# Reshaping a minibinder against a GNAT acetyltransferase

The binder covers an exposed strand near the N-terminus of a GNAT-family acetyltransferase from Betaproteobacteria, together with a neighbouring helix. This surface offers backbone groups for strand pairing, a stretch of nonpolar side chains and scattered charges.

Target sequence: MSTTPVLLLRPARAGDIDALAALSGELGYPCDPARFAARCATLLAAPEQHFVGVVEDNGAVCGWIHAFVLTLLEADPTVEIGGLVIGADWRGQGLGAMLLDAGEQWARQRGIASVSLRSAEHRHDAHRFYQRQGYQHVKNQLMLRKTL

Starting binder, 70 residues: MKKIEKQVKEQFKGAEIIKIEPKKDIDGEITFYRVTFTSDEDPYFRSLNDKDGKKKVSFTKEGIVVVPNL

In silico complex, binder last:
């Protein structure tokens, strides 16, 4: 029993916000629930630019992905993965690949030819995961920030 | 394939299978199946189309079946 669960892959909706916030803490970002909810509502209101996908088991959100269109003046648009989170009880069961497939399908539906992401240099398990899904290391970049 | 169809229909009332698509990793191993199907029973899935009094609309849902590790 439960050896081959059918998981529902679907767009996120407003009713998911609390579950997304709980899983977002597992990605390592600080989470003020009100600020998270405001950000999530902004993303959900712009579905042509943002895809927030969930995988659920009978109503319980098991993981989520955020993909978005990166529009640049100097290059064709791409889709970038902004976040990919799997609940602790669901890790090691392929849900990351399922969510990544949803983000890639969203990119294809937009006529966008490539999907990319940024991953910290030390995240070796994440690098192996993406490489098994056909992603290739393209370049290293410095992230420079100025607080205003 | 019939096992996947049976499992989807047991879990989603009234489901009718449209497509079953194997998904493979870089080594060509099937890691999961993406199943596209119709279902009629989740009001939450209807909210975007039903909010202003429209009704009797079934959403097409996409289910994912995890391939068992043998």

All structures here are computed models, and the outcomes drawn from them are predictions rather than measurements.

Initially, the binder's fifth strand runs along the target strand, with binder E62 and I64 pairing with the backbone of target L9 and L7. Binder F32 lies against the helix, where binder K23 and R34 form salt bridges with target D101. In a binder loop, D25 and D27 engage target R132. Each candidate is made from, and compared with, the current lead.

## F32R

F32R, in the binder's second strand, is predicted to be severely damaging. The phenylalanine rests on target A97, M98 and D101, and with arginine no reliable complex emerges. A positive charge near D101 might look attractive, but it probably cannot replace a flat ring covering the helix.

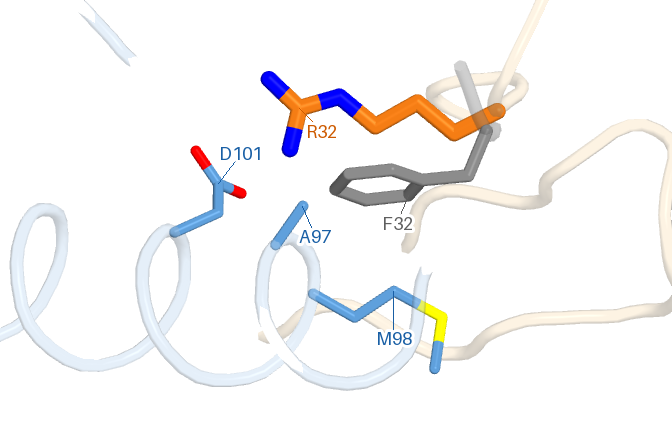
Binder F32R beside target A97, M98 and D101, with the old side chain gray, the new one orange and target residues blue. Each close-up shows one of several predicted models, with close polar atoms joined by dashes; a bond that most other predictions lack is treated as absent in the text.

## V65T

In the fifth strand, V65T is predicted to be damaging. The valine contacts target V6, whereas the threonine version cannot be placed with confidence. The two side chains have nearly the same shape, so the likely cost is a hydroxyl in a nonpolar setting.

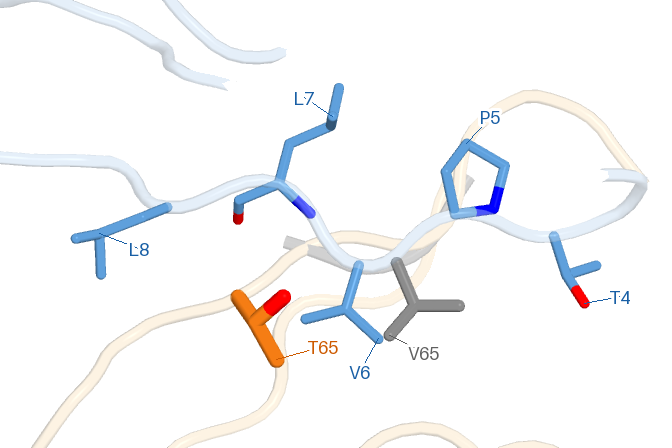
Binder V65T overlaid on the earlier pose, along target T4 to L8.

## Q7K, F32V and E62D

Together, Q7K, F32V and E62D are predicted to be strongly damaging. In the current lead, Q7 of the first helix hydrogen-bonds to the backbone of target T4, F32 covers the target helix, and E62 pairs with target L9. The candidate has no convincing pose. Losing the ring at 32 is a plausible cause, though its share cannot be separated.

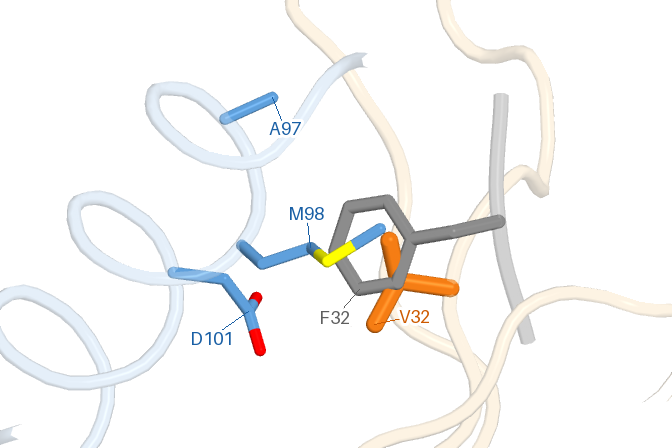
Binder F32V superimposed on the earlier pose, near target A97, M98 and D101.

## V66W

The fifth-strand substitution V66W is predicted to be damaging. Valine here touches target M98, and with tryptophan the binder's placement becomes uncertain. The broad indole may be the wrong shape for the space between the target's strand and helix.

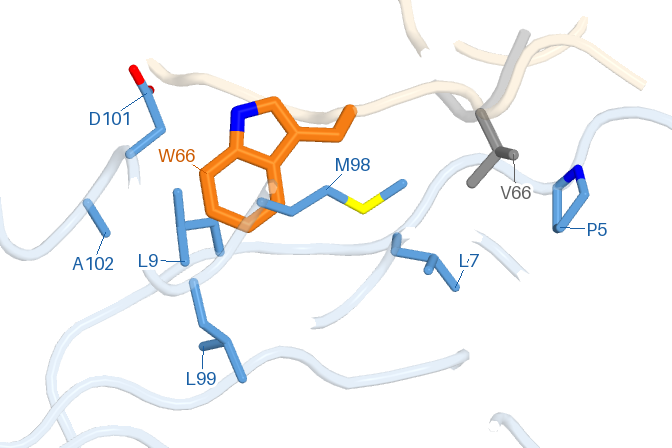
Binder V66W laid onto the earlier pose, with target residues including L7, L9, M98 and A102.

## V66Y

At the same position, V66Y is predicted to be highly advantageous, and it becomes the current lead. Where valine meets only target M98, tyrosine lies among target L9, V55, M98, D101 and A102. It also hydrogen-bonds to D101 and to the backbone of M98 and A102. A ring narrower than indole, tipped with a hydroxyl, seems to suit this greasy pocket and its polar partners.

The strand pairing moves too: binder Y66 now pairs with target L7, and binder I64 with target L9. Binder K23 loses its packing against target D101.

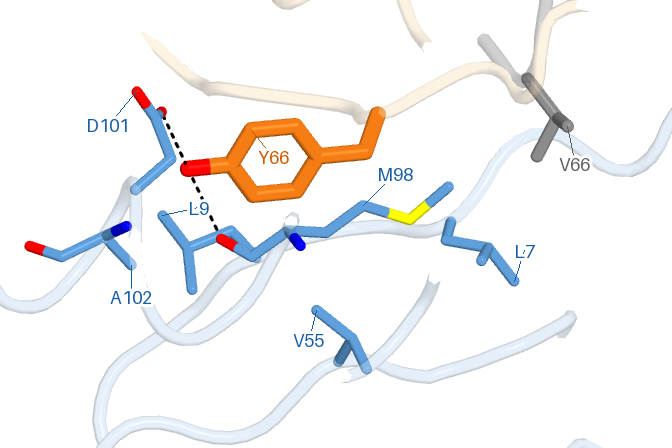
Binder V66Y among target L7, L9, V55, M98, D101 and A102, with the old binder laid onto the new pose.

## F12I, D27T, F37M and V65E

Combining F12I, D27T, F37M and V65E is predicted to be very damaging. Binder F12 and F37 both touch target L8, D27 pairs with target R132, and V65 lies along target V6 to L8. No dependable pose survives their replacement. Thinner aromatic packing, a lost salt bridge and a charge against nonpolar residues could all contribute.

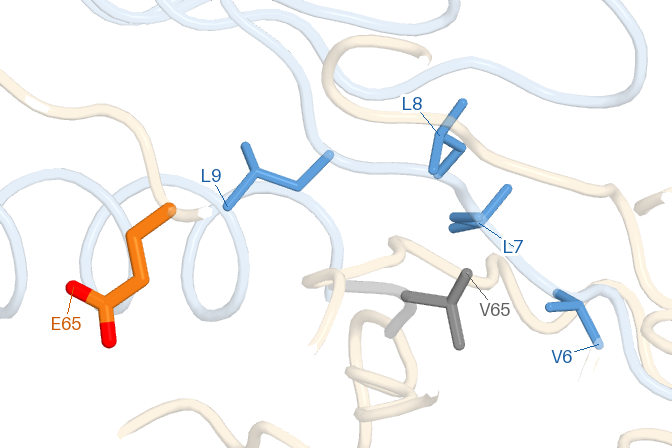
Binder V65E overlaid on the earlier pose, beside target V6 to L9.

## D27E, L48G, I64Y and L70A

The candidate carrying D27E, L48G, I64Y and L70A is predicted to be damaging. The binder shifts, and Y64 pairs with target L7, where I64 pairs with target L9. The new tyrosine takes up the hydrogen bonds to target M98, D101 and A102 that Y66 makes in the current lead, suggesting that the tyrosines compete for one pocket. Binder E27 fails to keep the salt bridge to target R132, and the faint contacts of binder positions 48 and 70 disappear.

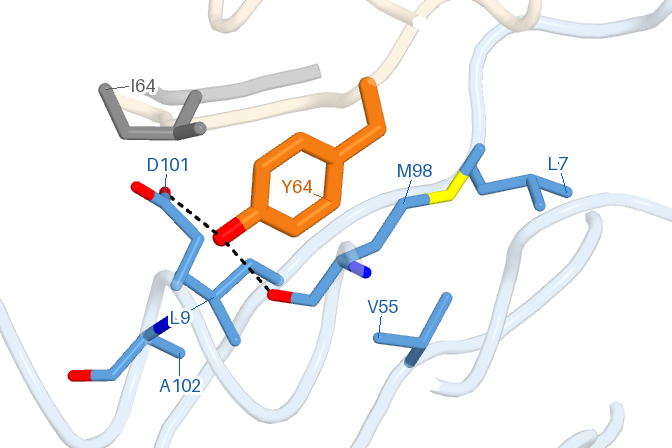
Binder I64Y near target L7, L9, V55, M98, D101 and A102, with the old binder superimposed on the new pose.

## Q7L, Q11R and L48A

Q7L, Q11R and L48A are jointly predicted to be advantageous, and all three are carried forward. In the binder's first helix, Q11 only leans on target V6. Arginine adds a hydrogen bond to that residue's backbone, contact with target N58 and a salt bridge to target D57. Binder L7 packs against target T4, giving up glutamine's hydrogen bond there, while A48 loses a glancing contact with target R13.

The arginine's reach and charge offer an appealing explanation, but it is not tested alone.

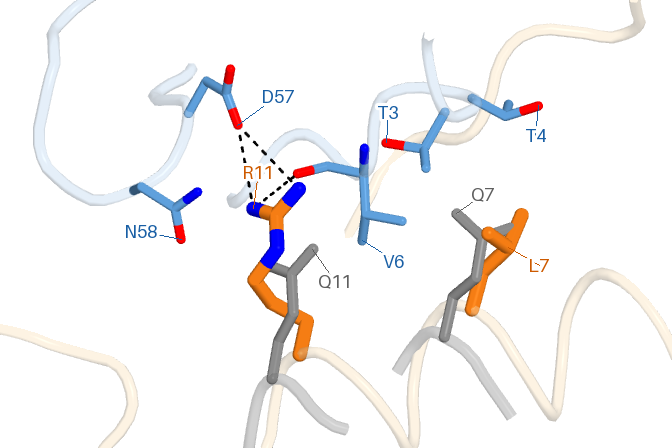
Binder Q11R and Q7L with target T3, T4, V6, D57 and N58.

## V65A

V65A is predicted to be tolerated, with no clear change, so the current lead stands. Valine lies against target V6, L7 and L8, while alanine only grazes V6 and L7. That packing is apparently dispensable, which fits the idea that threonine's earlier problem is polarity.

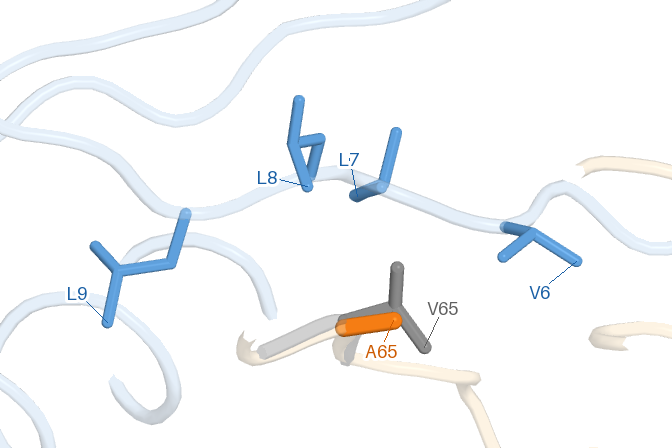
Binder V65A alongside target V6 to L9.

## V67I

Further along the fifth strand, V67I is predicted to be tolerated, making no real difference, and is not adopted. Either side chain contacts target V6, so the extra carbon seems to find little to do. Elsewhere, binder F45 loses contact with target R13.

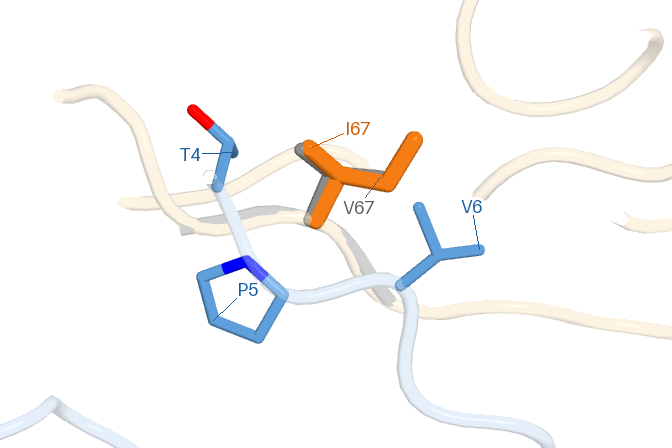
Binder V67I next to target T4, P5 and V6.

## P43L, F45L, S58K and V67I

The set P43L, F45L, S58K and V67I is predicted to be advantageous and becomes the current lead. In the binder's third strand, position 43 gives up target L8 and position 45 gives up target R13, while Y44 gains contact with target P11. Binder K58 has no lasting target contact, and I67 stays on target V6. These contacts do not readily explain the gain, and V67I alone is neutral.

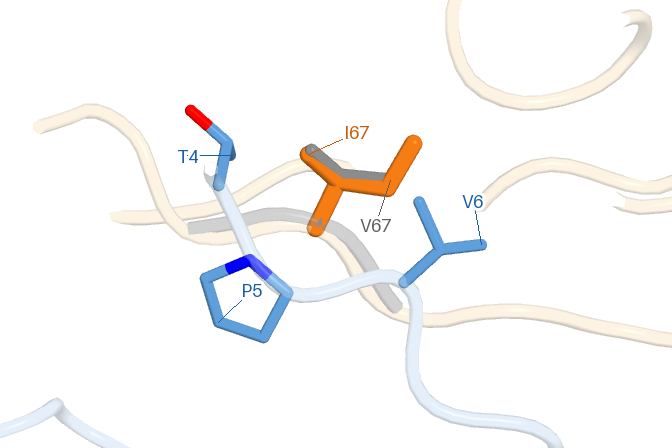
Binder V67I in this combination, with target T4, P5 and V6.

## R11L, F12E, R34K and Y66L

R11L, F12E, R34K and Y66L together are predicted to be severely damaging. The binder shifts, and positions 11 and 12 let go of the target. Binder K34 keeps the salt bridge to target D101 but loses target Q105. Binder L66 retains strand pairing and contact with target L9 and M98, yet has no hydroxyl to bond to the helix. Any of these losses may matter.

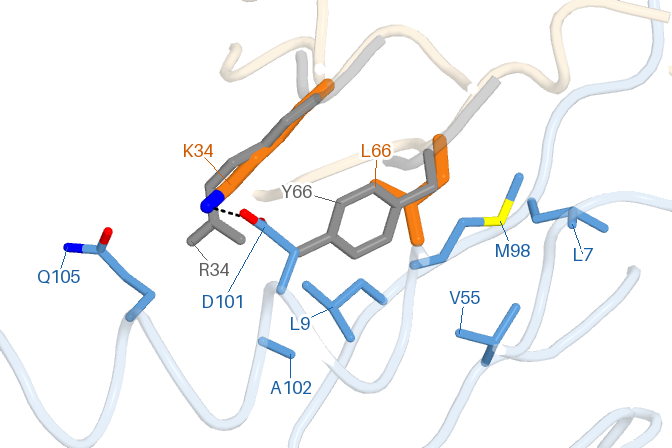
Binder Y66L and R34K with target residues including L9, M98, D101 and Q105.

## F12T, K23G, R34E and V65I

Introducing F12T, K23G, R34E and V65I is predicted to be highly damaging. No trustworthy pose remains. Target D101 loses its partners, binder K23 and R34, and would face a like charge at 34. Repulsion is a reasonable suspect, although binder positions 12 and 65, both against target L8 in the current lead, change as well.

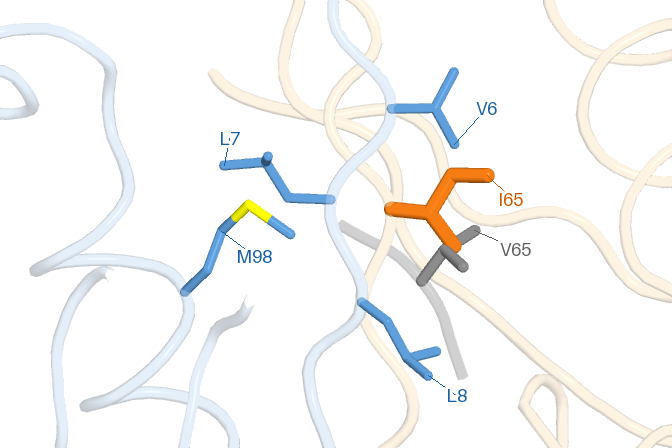
Binder V65I with target V6, L7, L8 and M98.

## D25A, D27N, F32Y and L43V

D25A, D27N, F32Y and L43V are predicted to be strongly damaging as a group. The complex cannot be modelled confidently. The binder loop loses the charges that pair with target R132, and the ring facing target A97, M98 and D101 gains a hydroxyl, either of which could hurt. Binder L43 has no stable target contact to lose.

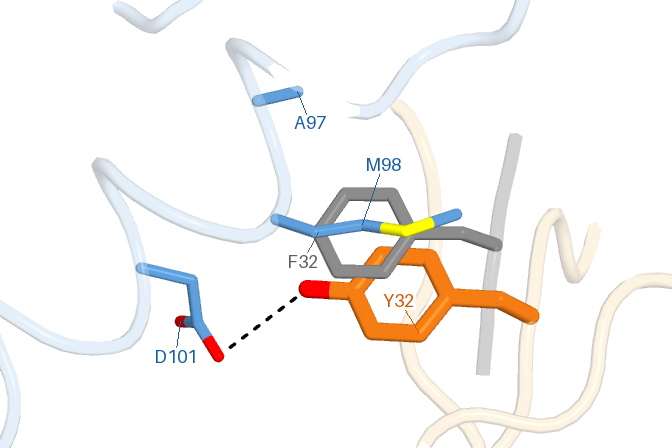
Binder F32Y beside target A97, M98 and D101.

## I30V, D52N and V65A

The combination of I30V, D52N and V65A is predicted to be tolerated but essentially neutral, leaving the current lead in place. Binder loop positions 30 and 52 make no persistent target contact before or after, and A65 again just brushes target V6 and L7. Binder Y66 trades packing against target A102 for target V55.

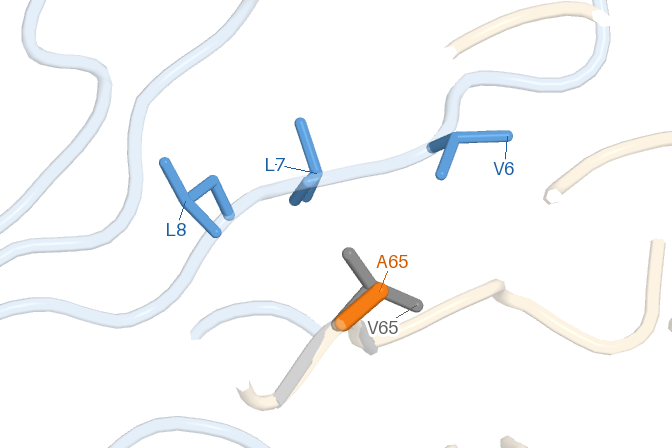
Binder V65A next to target V6, L7 and L8.

## I26V, F32Y, R34Y and V65K

Making I26V, F32Y, R34Y and V65K at once is predicted to be very damaging. In the current lead, I26 holds target R132 through packing and a backbone hydrogen bond, F32 and R34 meet the target helix, and V65 lines the target strand. The candidate finds no reliable placement. Tyrosine cannot form the salt bridge to target D101, and lysine at 65 would bring charge to a nonpolar stretch, but the causes remain entangled.

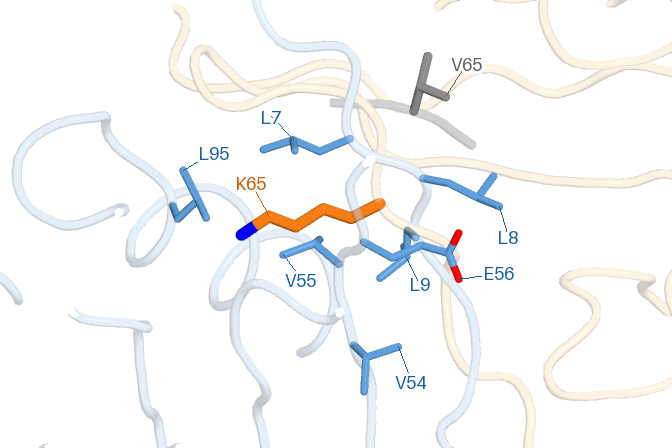
Binder V65K laid onto the earlier pose, with target residues including L7, L8, L9 and E56.

## R34F

On its own, the second-strand substitution R34F is predicted to be severely damaging. Arginine forms a salt bridge with target D101 and rests against target Q105, while phenylalanine only skims target L9 and Q105. Binder F37 also loses target L8, and binder Y44 loses target R10 and P11. The long, charged side chain therefore appears to help seat the wider sheet.

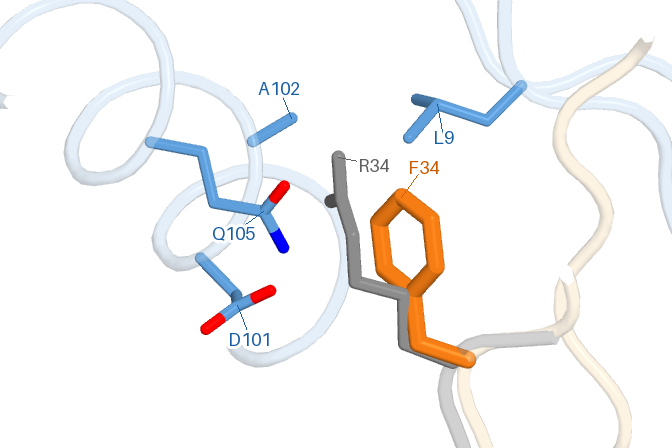
Binder R34F near target L9, D101, A102 and Q105.

## R34K, L43G, I64L and V65L

R34K, L43G, I64L and V65L are collectively predicted to be strongly damaging. In the current lead, R34 engages target D101 and Q105, and I64 and V65 lie along the target strand. With no credible pose for the candidate, the explanation is tentative. Lysine lacks arginine's broad charged tip, and leucine favors a strand less than the β-branched residues it replaces. Glycine at 43 may also loosen the binder's sheet.

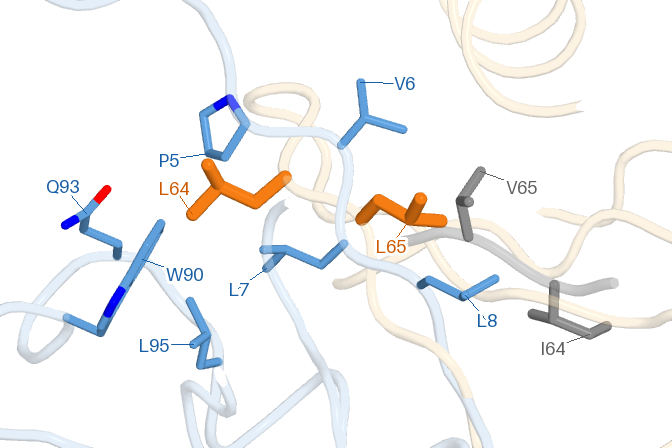
Binder I64L and V65L overlaid on the earlier pose, near target P5 to L8, W90, Q93 and L95.

## The resulting design

The best design overall carries V66Y, then Q7L, Q11R and L48A, then P43L, F45L, S58K and V67I. It is predicted to be a large improvement on the start, and its interface is modelled with confidence.

Final sequence: MKKIEKLVKERFKGAEIIKIEPKKDIDGEITFYRVTFTSDEDLYLRSANDKDGKKKVKFTKEGIVYIPNL

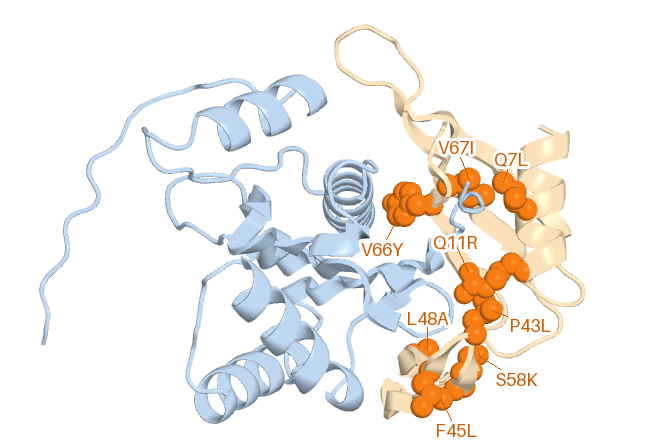
The whole final complex, with the target pale blue, the binder pale orange and side chains that differ from the start as orange spheres.

## What this target wants from a binder

The predictions favor a binder strand paired with target L7 and L9, anchored by a tyrosine at binder position 66 that packs between the target's strand and helix and hydrogen-bonds to the helix. Beside it, they favor binder F32 over target A97 and M98, and binder R34 against target D101. Single substitutions support each of these choices.

Other preferences rest on grouped substitutions and are less certain: binder R11 reaching target D57, binder K23 near target D101, acidic binder residues 25 and 27 around target R132, and binder F12 and F37 on target L8. Binder position 65 seems best kept small and nonpolar, as valine or alanine.

The models argue against arginine at binder position 32, phenylalanine at 34, threonine at 65 and tryptophan at 66. More tentatively, they discourage a charge at 65 or a rival tyrosine at 64.